# Reading a minibinder interface on isopentenyl-diphosphate delta-isomerase

The target was isopentenyl-diphosphate delta-isomerase from a Chitinophagales bacterium: MTEKPEYVILVDATGKKTGIEEKLTAHQKGLLHRAFSIFIFNHNKEILLQRRAYSKYHFAGLWTNACCSHPGPGEKILHAAIRRLNEELGIAASLQIKEHITYSFTDEKSGLIENEFDYLLTGTYNGRVAFNKEEVESIEWVSVPVLQKRINETPQHFTPWFLMAMEKADLIFSD

The starting design was a 63-residue minibinder: QMSPEERAKRAKQLRRIISYDLQELTDIREDKAKADPEEKAKLDEEEKESLEDIAKLKKELEQ

The site on the target combined strand residues (R34, Q96 to H100, Y119), loop residues (T14 to K17, G74, K76, L171) and the helical I77 and H79. The binder's first helix lay across this surface, while its second helix met target K76. Every gain, loss and tie described here is a computational estimate, as is every structure. Each round altered the current lead, which at first was the starting design.

## The middle of the first helix

Round 1 changed Y to R at position 20. The binder's tyrosine had packed against target I97, E99, H100 and Y119, and hydrogen-bonded to H100, including its backbone. This variant was predicted to bind far less tightly than the current lead. It had no reliable pose, perhaps because a flexible, charged chain could not replace a flat ring with a polar tip.

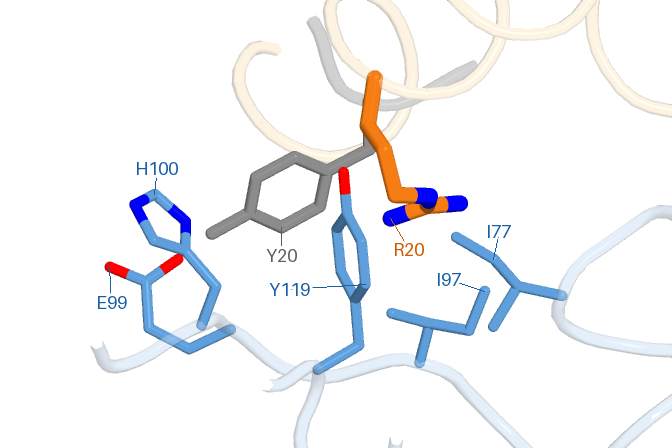
Y to R at position 20 near target I97, E99, H100 and Y119, with the old side chain gray, the new one orange and target residues blue. Throughout, dashed lines are the polar contacts of just the one model drawn; the text follows the consensus of the predictions, so the two can differ.

Round 2 changed R to E at position 16 and I to V at position 17. The arginine had formed a salt bridge with target E99, and the isoleucine had grazed target I97. Checked in silico, the pair looked like a major downgrade. No dependable pose emerged. Repulsion between the new glutamate and target E99 was plausible, though the valine may have contributed.

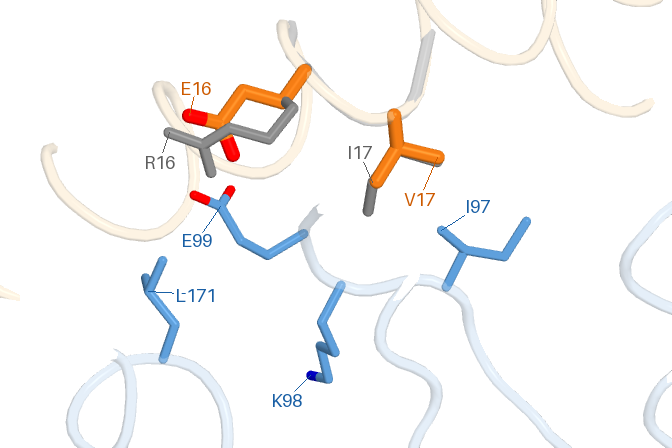
R to E at position 16 and I to V at position 17, superimposed near target I97, K98 and E99.

## Around target K76

Round 3 changed E to F at position 24 and E to D at position 49. Binder E24 had packed against target K76 and I77 and hydrogen-bonded to the I77 backbone, while binder E49 had paired with the charge of K76. The changes appeared detrimental to predicted binding. F24 lay against target G74, E75 and K76, D49 held no steady contact, and the binder shifted, costing its Y20 the bond to the target H100 backbone. Either lost polar contact, at 24 or 49, could have been responsible.

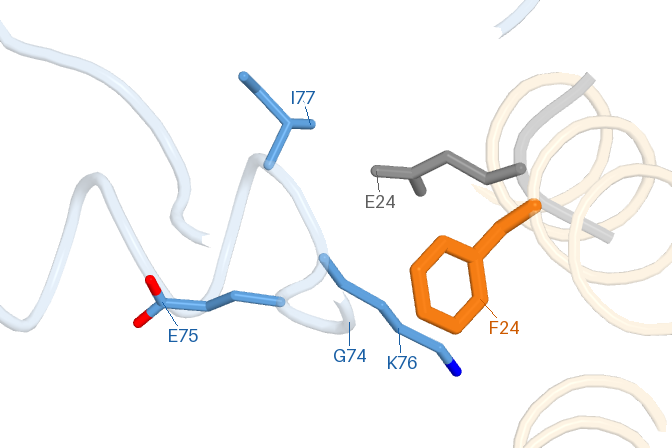
E to F at position 24 beside target G74, E75, K76 and I77.

Round 4 changed S to A at position 50, in the second helix, where the serine had hydrogen-bonded to target K76. The variant's predicted binding underperformed the current lead. Alanine only brushed the lysine. Since the change removed just a hydroxyl, that hydrogen bond was probably useful.

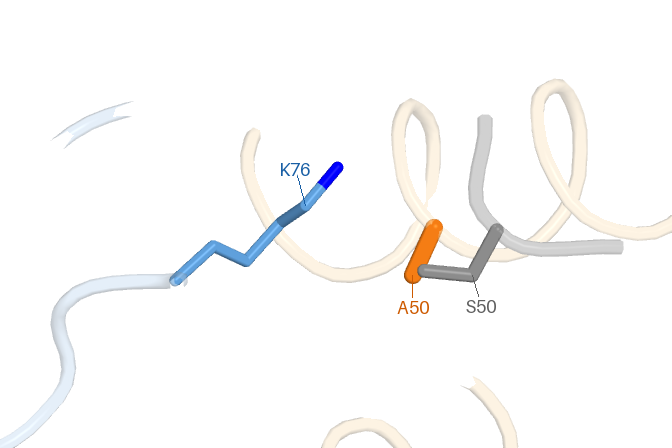
S to A at position 50 beside target K76.

## The strands and the neighboring loop

Round 5 changed Y to L at position 20, replacing the ring that met target I97, E99, H100 and Y119. The variant was predicted to bind less tightly than the current lead. Leucine still packed against I97 and Y119 but lost E99 and H100, and binder E24 lost its bond to the target I77 backbone. Hydrophobic bulk apparently did only part of tyrosine's job.

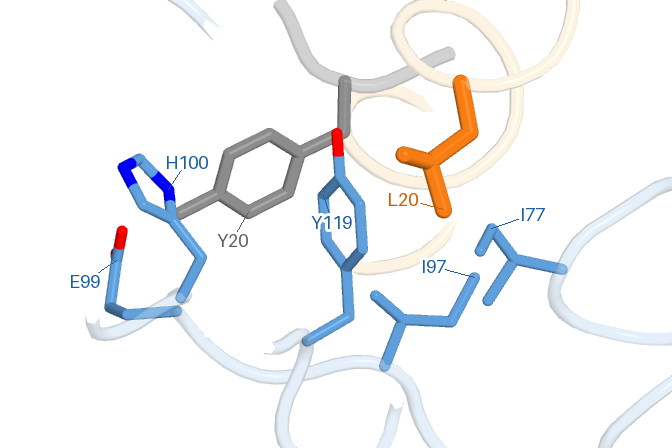
Y to L at position 20 among target I97, E99, H100 and Y119.

Round 6 changed Y to K at position 20, again removing the ring and its bonds to target H100. In silico, this looked like a severe downgrade. The model could not place the binder with confidence. As with arginine, a positive charge seemed ill suited to this partly hydrophobic spot, despite the nearby target E99.

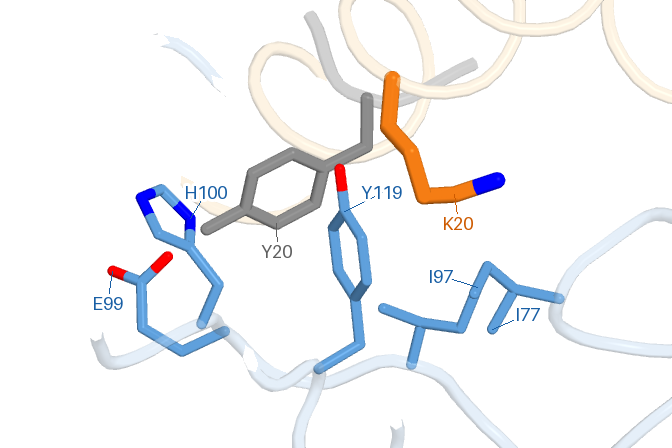
Y to K at position 20 among target I97, E99, H100 and Y119.

Round 7 changed D to E at position 27. The aspartate had packed against target K17 and formed a salt bridge with target R34. The change appeared beneficial to predicted binding and was carried forward. Glutamate kept the salt bridge and hydrogen-bonded to the K17 backbone, suggesting that its extra methylene supplied useful reach. Elsewhere, binder E46 gained a backbone hydrogen bond with target K76, while binder R16 lost its salt bridge to target E99.

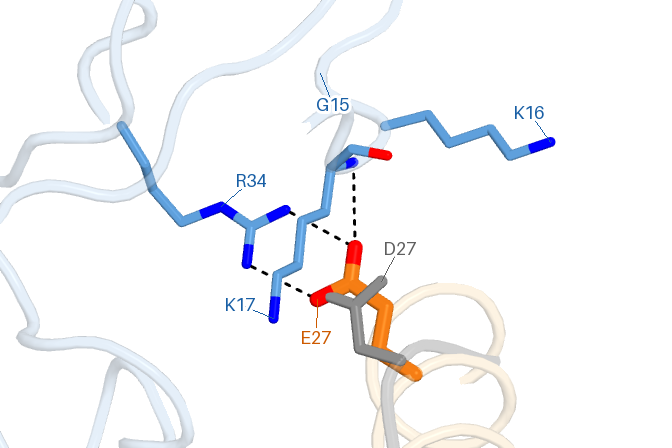
D to E at position 27 near target K16, K17 and R34.

## The acidic residues facing K76 and I77

Round 8 changed K to A at position 9 and E to D at position 24. The lysine had scarcely reached target D170, whereas the glutamate had packed against target K76 and bonded to the I77 backbone. The variant's predicted binding fell far below the current lead's. No trustworthy pose remained. Aspartate may have been too short to reach the backbone, but its effect was not separated from the alanine's.

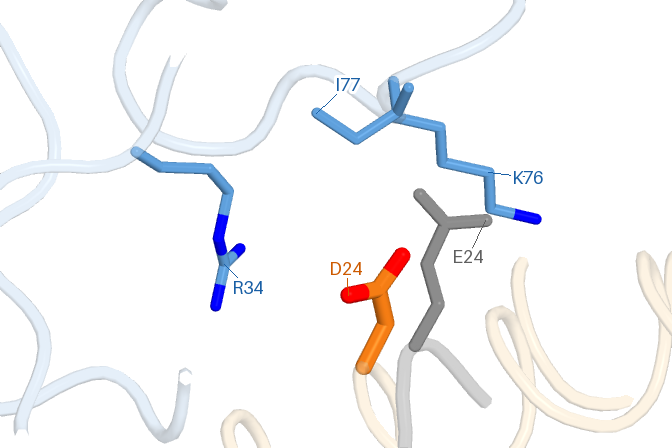
E to D at position 24 near target R34, K76 and I77.

Round 9 changed E to K at position 46. The glutamate had packed against target K76 and H79 and shared a backbone hydrogen bond with K76. This variant was predicted to bind much less tightly than the current lead. The binder moved, leaving its K46 only skimming target P73 and G74, and a new salt bridge between binder K9 and target D175 did not compensate. Repulsion from target K76 was a likely cause.

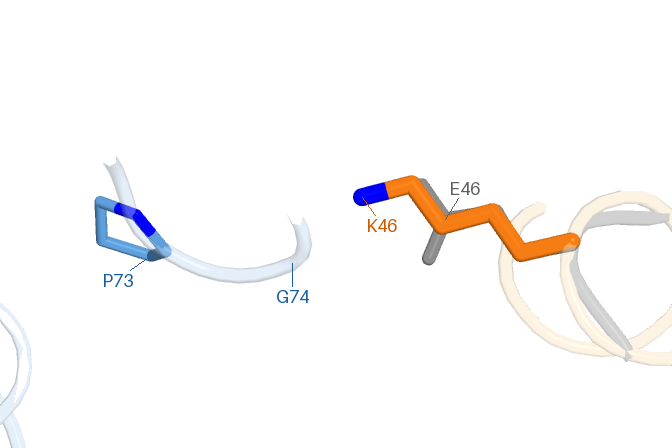
E to K at position 46, with the designs superimposed near target P73 and G74.

Round 10 changed Q to M at position 13 and E to K at position 46. The glutamine had rested on target L171, and the glutamate on target K76 and H79. Checked computationally, the pair looked like a large step down. The pose was uncertain. Because the lysine alone had already fared badly, the round showed only that methionine did not rescue it.

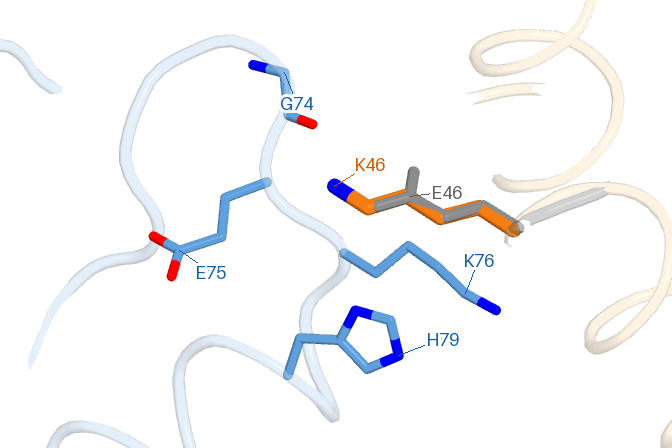
E to K at position 46, with the designs superimposed near target K76 and H79.

## The flanks of the interface

Round 11 changed I to Q at position 17 and Q to I at position 23. The isoleucine had packed against target I97, and the glutamine had hydrogen-bonded to the target G15 backbone. The exchange appeared highly detrimental to predicted binding. Binder Q17 bonded to the I97 backbone, but I23 found no lasting contact. Giving up hydrophobic packing at one position and a polar contact at the other could each have hurt.

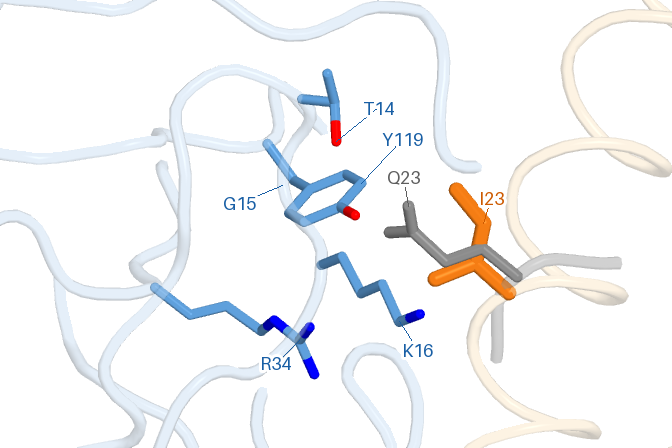
Q to I at position 23 near target T14, G15 and K16.

Round 12 changed R to L at position 16 and E to N at position 46. The arginine had packed against target E99, and the glutamate had met target K76 and H79. The variant's predicted binding outperformed the current lead, and both changes were kept. Binder L16 still packed against E99 and N46 against K76, while binder E49 lost its salt bridge to K76. These contacts did not explain the gain.

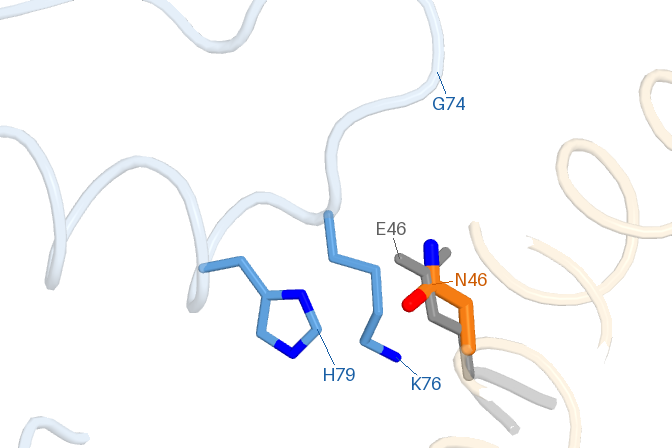
E to N at position 46 near target G74, K76 and H79.

Round 13 changed Q to F at position 13 and D to E at position 21. The glutamine had touched target L171, and the aspartate had no regular partner. This variant was predicted to bind more tightly and became the current lead. Binder F13 packed against target K98 as well as L171, and E21 grazed target K76. Binder I17 also reached K98, and the E49 salt bridge returned. The ring plausibly covered the leucine and the lysine's hydrocarbon stem, although the glutamate may have shared the credit.

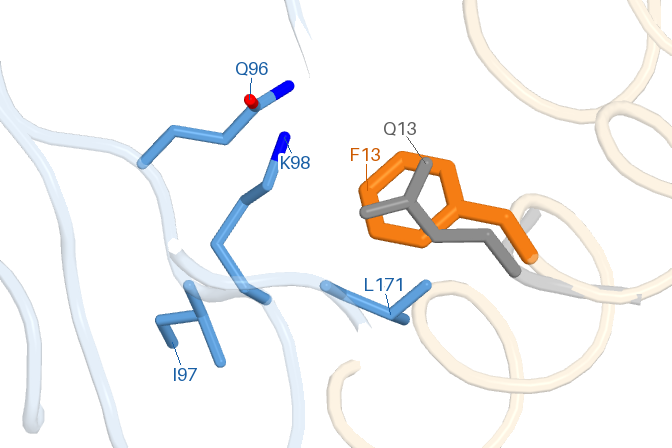
Q to F at position 13 near target Q96, I97, K98 and L171.

## Along the first helix near target E99

Round 14 changed L to R at position 16 and I to T at position 28. The leucine had packed against target E99, while the isoleucine by then had no steady contact. In silico, the pair looked like a wash and was not kept. Binder R16 retained the packing and bonded to the target K98 backbone, and T28 stayed clear of the target. Binder E21 replaced E49 in the salt bridge to target K76, so gains and losses may have balanced.

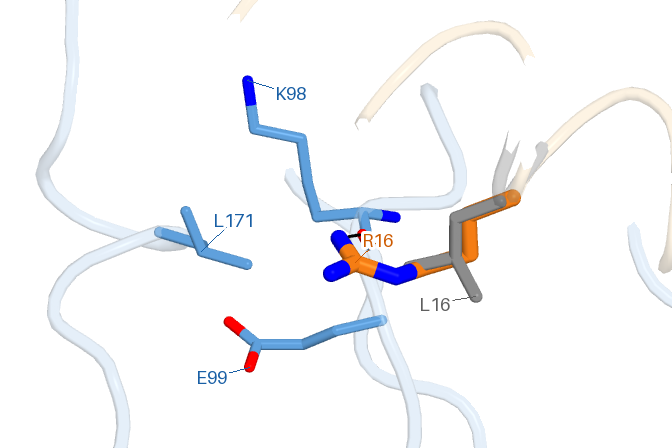
L to R at position 16 near target K98, E99 and L171.

Round 15 changed S to G at position 19, where the serine had made no consistent target contact. The change appeared inconsequential for predicted binding and was left behind. Glycine made no steady contact either, and its usual cost to a helix was not evident.

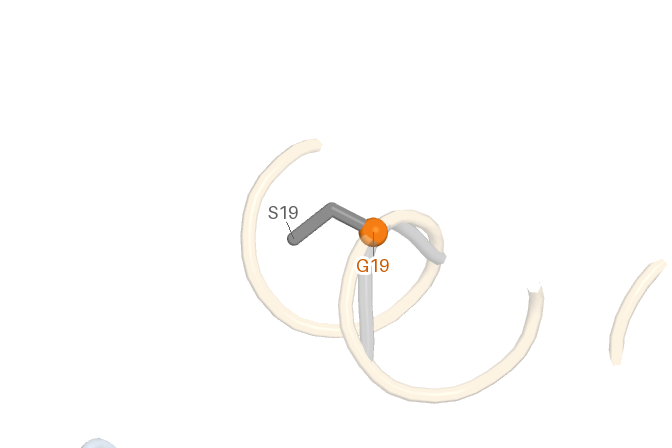
S to G at position 19, with no target residue close enough to be drawn.

Round 16 changed only L to R at position 16, removing the leucine that lay against target E99. The variant's predicted binding paralleled the current lead, which stayed in place. Arginine again packed against E99 and bonded to the target K98 backbone. The tie hinted that asparagine had mattered more than leucine in round 12, though the surrounding sequence had since changed.

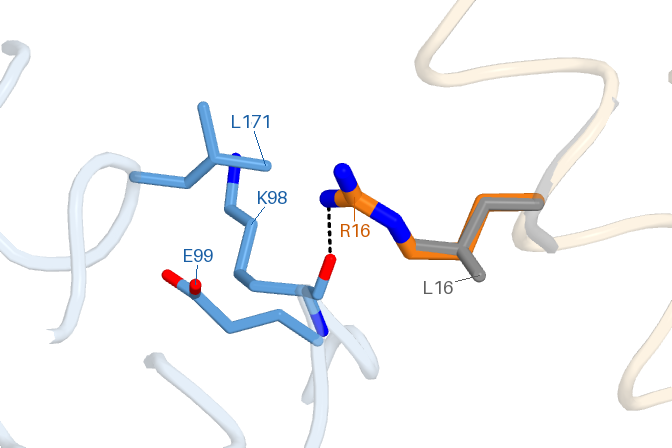
L to R at position 16, made alone, near target K98, E99 and L171.

## Polar contacts and the second helix

Round 17 changed Q to D at position 23 and N to L at position 46. The glutamine had packed against target K16 and bonded to its backbone, and the asparagine had packed against target K76. The variant was predicted to bind less tightly than the current lead. Binder L46 kept its packing, but D23 hardly reached K16, and binder E27 lost its bond to the target K17 backbone. A looser hold on that loop was a plausible cause, without ruling out the leucine.

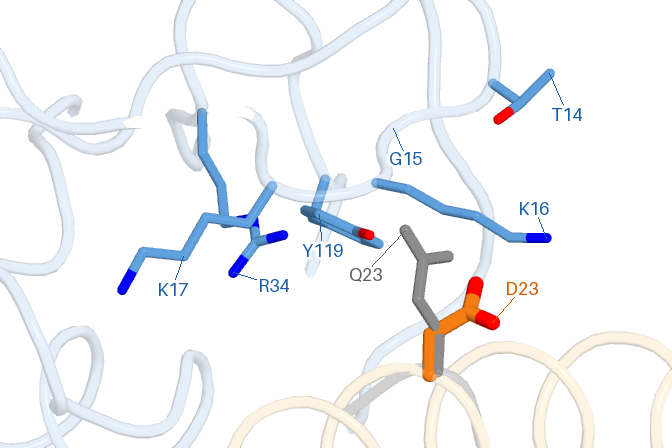
Q to D at position 23 near target G15, K16 and K17.

Round 18 changed Y to Q at position 20 and E to V at position 24. The tyrosine had sat among target I97, E99, H100 and Y119, and the glutamate against target K76 and I77. Checked in silico, the pair looked like a steep downgrade. No convincing pose was found, probably because residues bonding to the target backbone at H100 and I77 were replaced together.

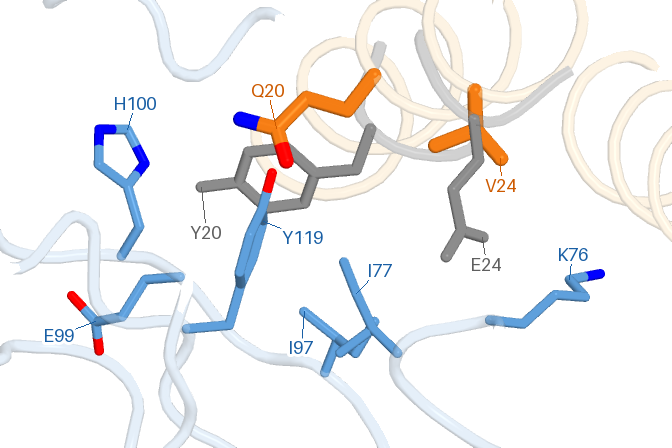
Y to Q at position 20 and E to V at position 24, superimposed near target K76, I77, H100 and Y119.

Round 19 changed L to M at position 57, a second-helix residue without steady target contact. It appeared to make little difference to predicted binding and was not kept. Methionine also stayed off the target, and a new salt bridge between binder E21 and target K76 brought no clear benefit.

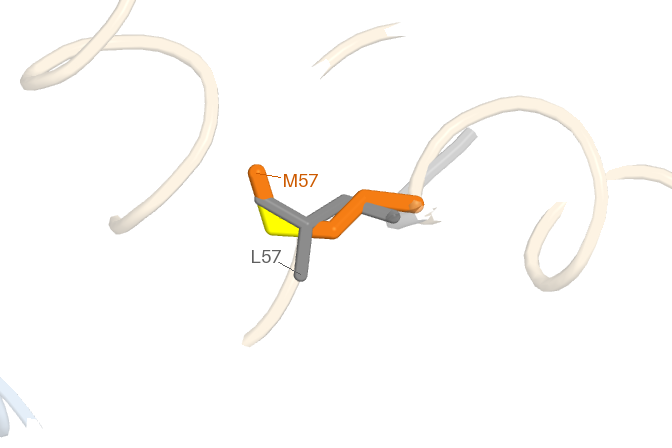
L to M at position 57, with no target residue close enough to be drawn.

## The interface as a whole

The best design overall came from round 13: QMSPEERAKRAKFLRLIISYELQELTEIREDKAKADPEEKAKLDENEKESLEDIAKLKKELEQ

It carried F13, L16, E21, E27 and N46, had a confidently modelled interface, and was predicted to bind far better than the starting design.

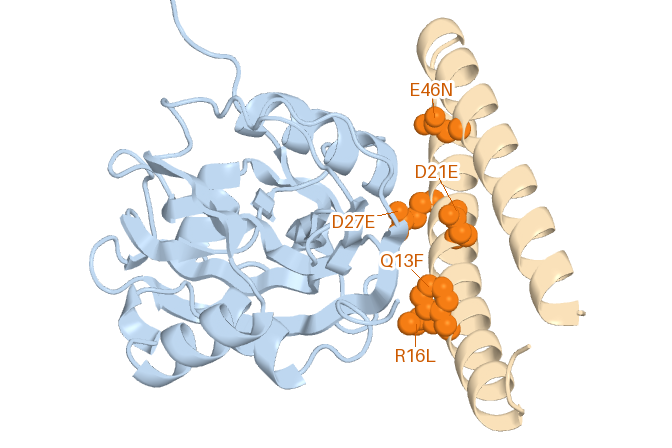
The whole final complex, with the target pale blue, the binder pale orange and side chains that differ from the start as orange spheres.

The predictions favored a tyrosine at binder position 20, packing against target I97, E99 and Y119 while hydrogen-bonding to H100. Beside it, they favored hydrophobic F13 and I17 over target L171, K98 and I97. Binder position 16 accepted leucine or arginine against target E99, while positions 19 and 57 tolerated the changes tried.

The rest of the favored interface was polar. Binder E27 reached target R34 and the K17 backbone, D31 paired with target K17, and Q23 and E24 bonded to the target backbone at K16 and I77. Binder N46, E49 and S50 surrounded target K76.

The predictions argued most directly against replacing binder Y20, putting lysine at position 46 or removing the hydroxyl of S50. With less certainty, since these changes came in pairs, they also disfavored an acid at position 16 and the replacement of I17, Q23 or E24.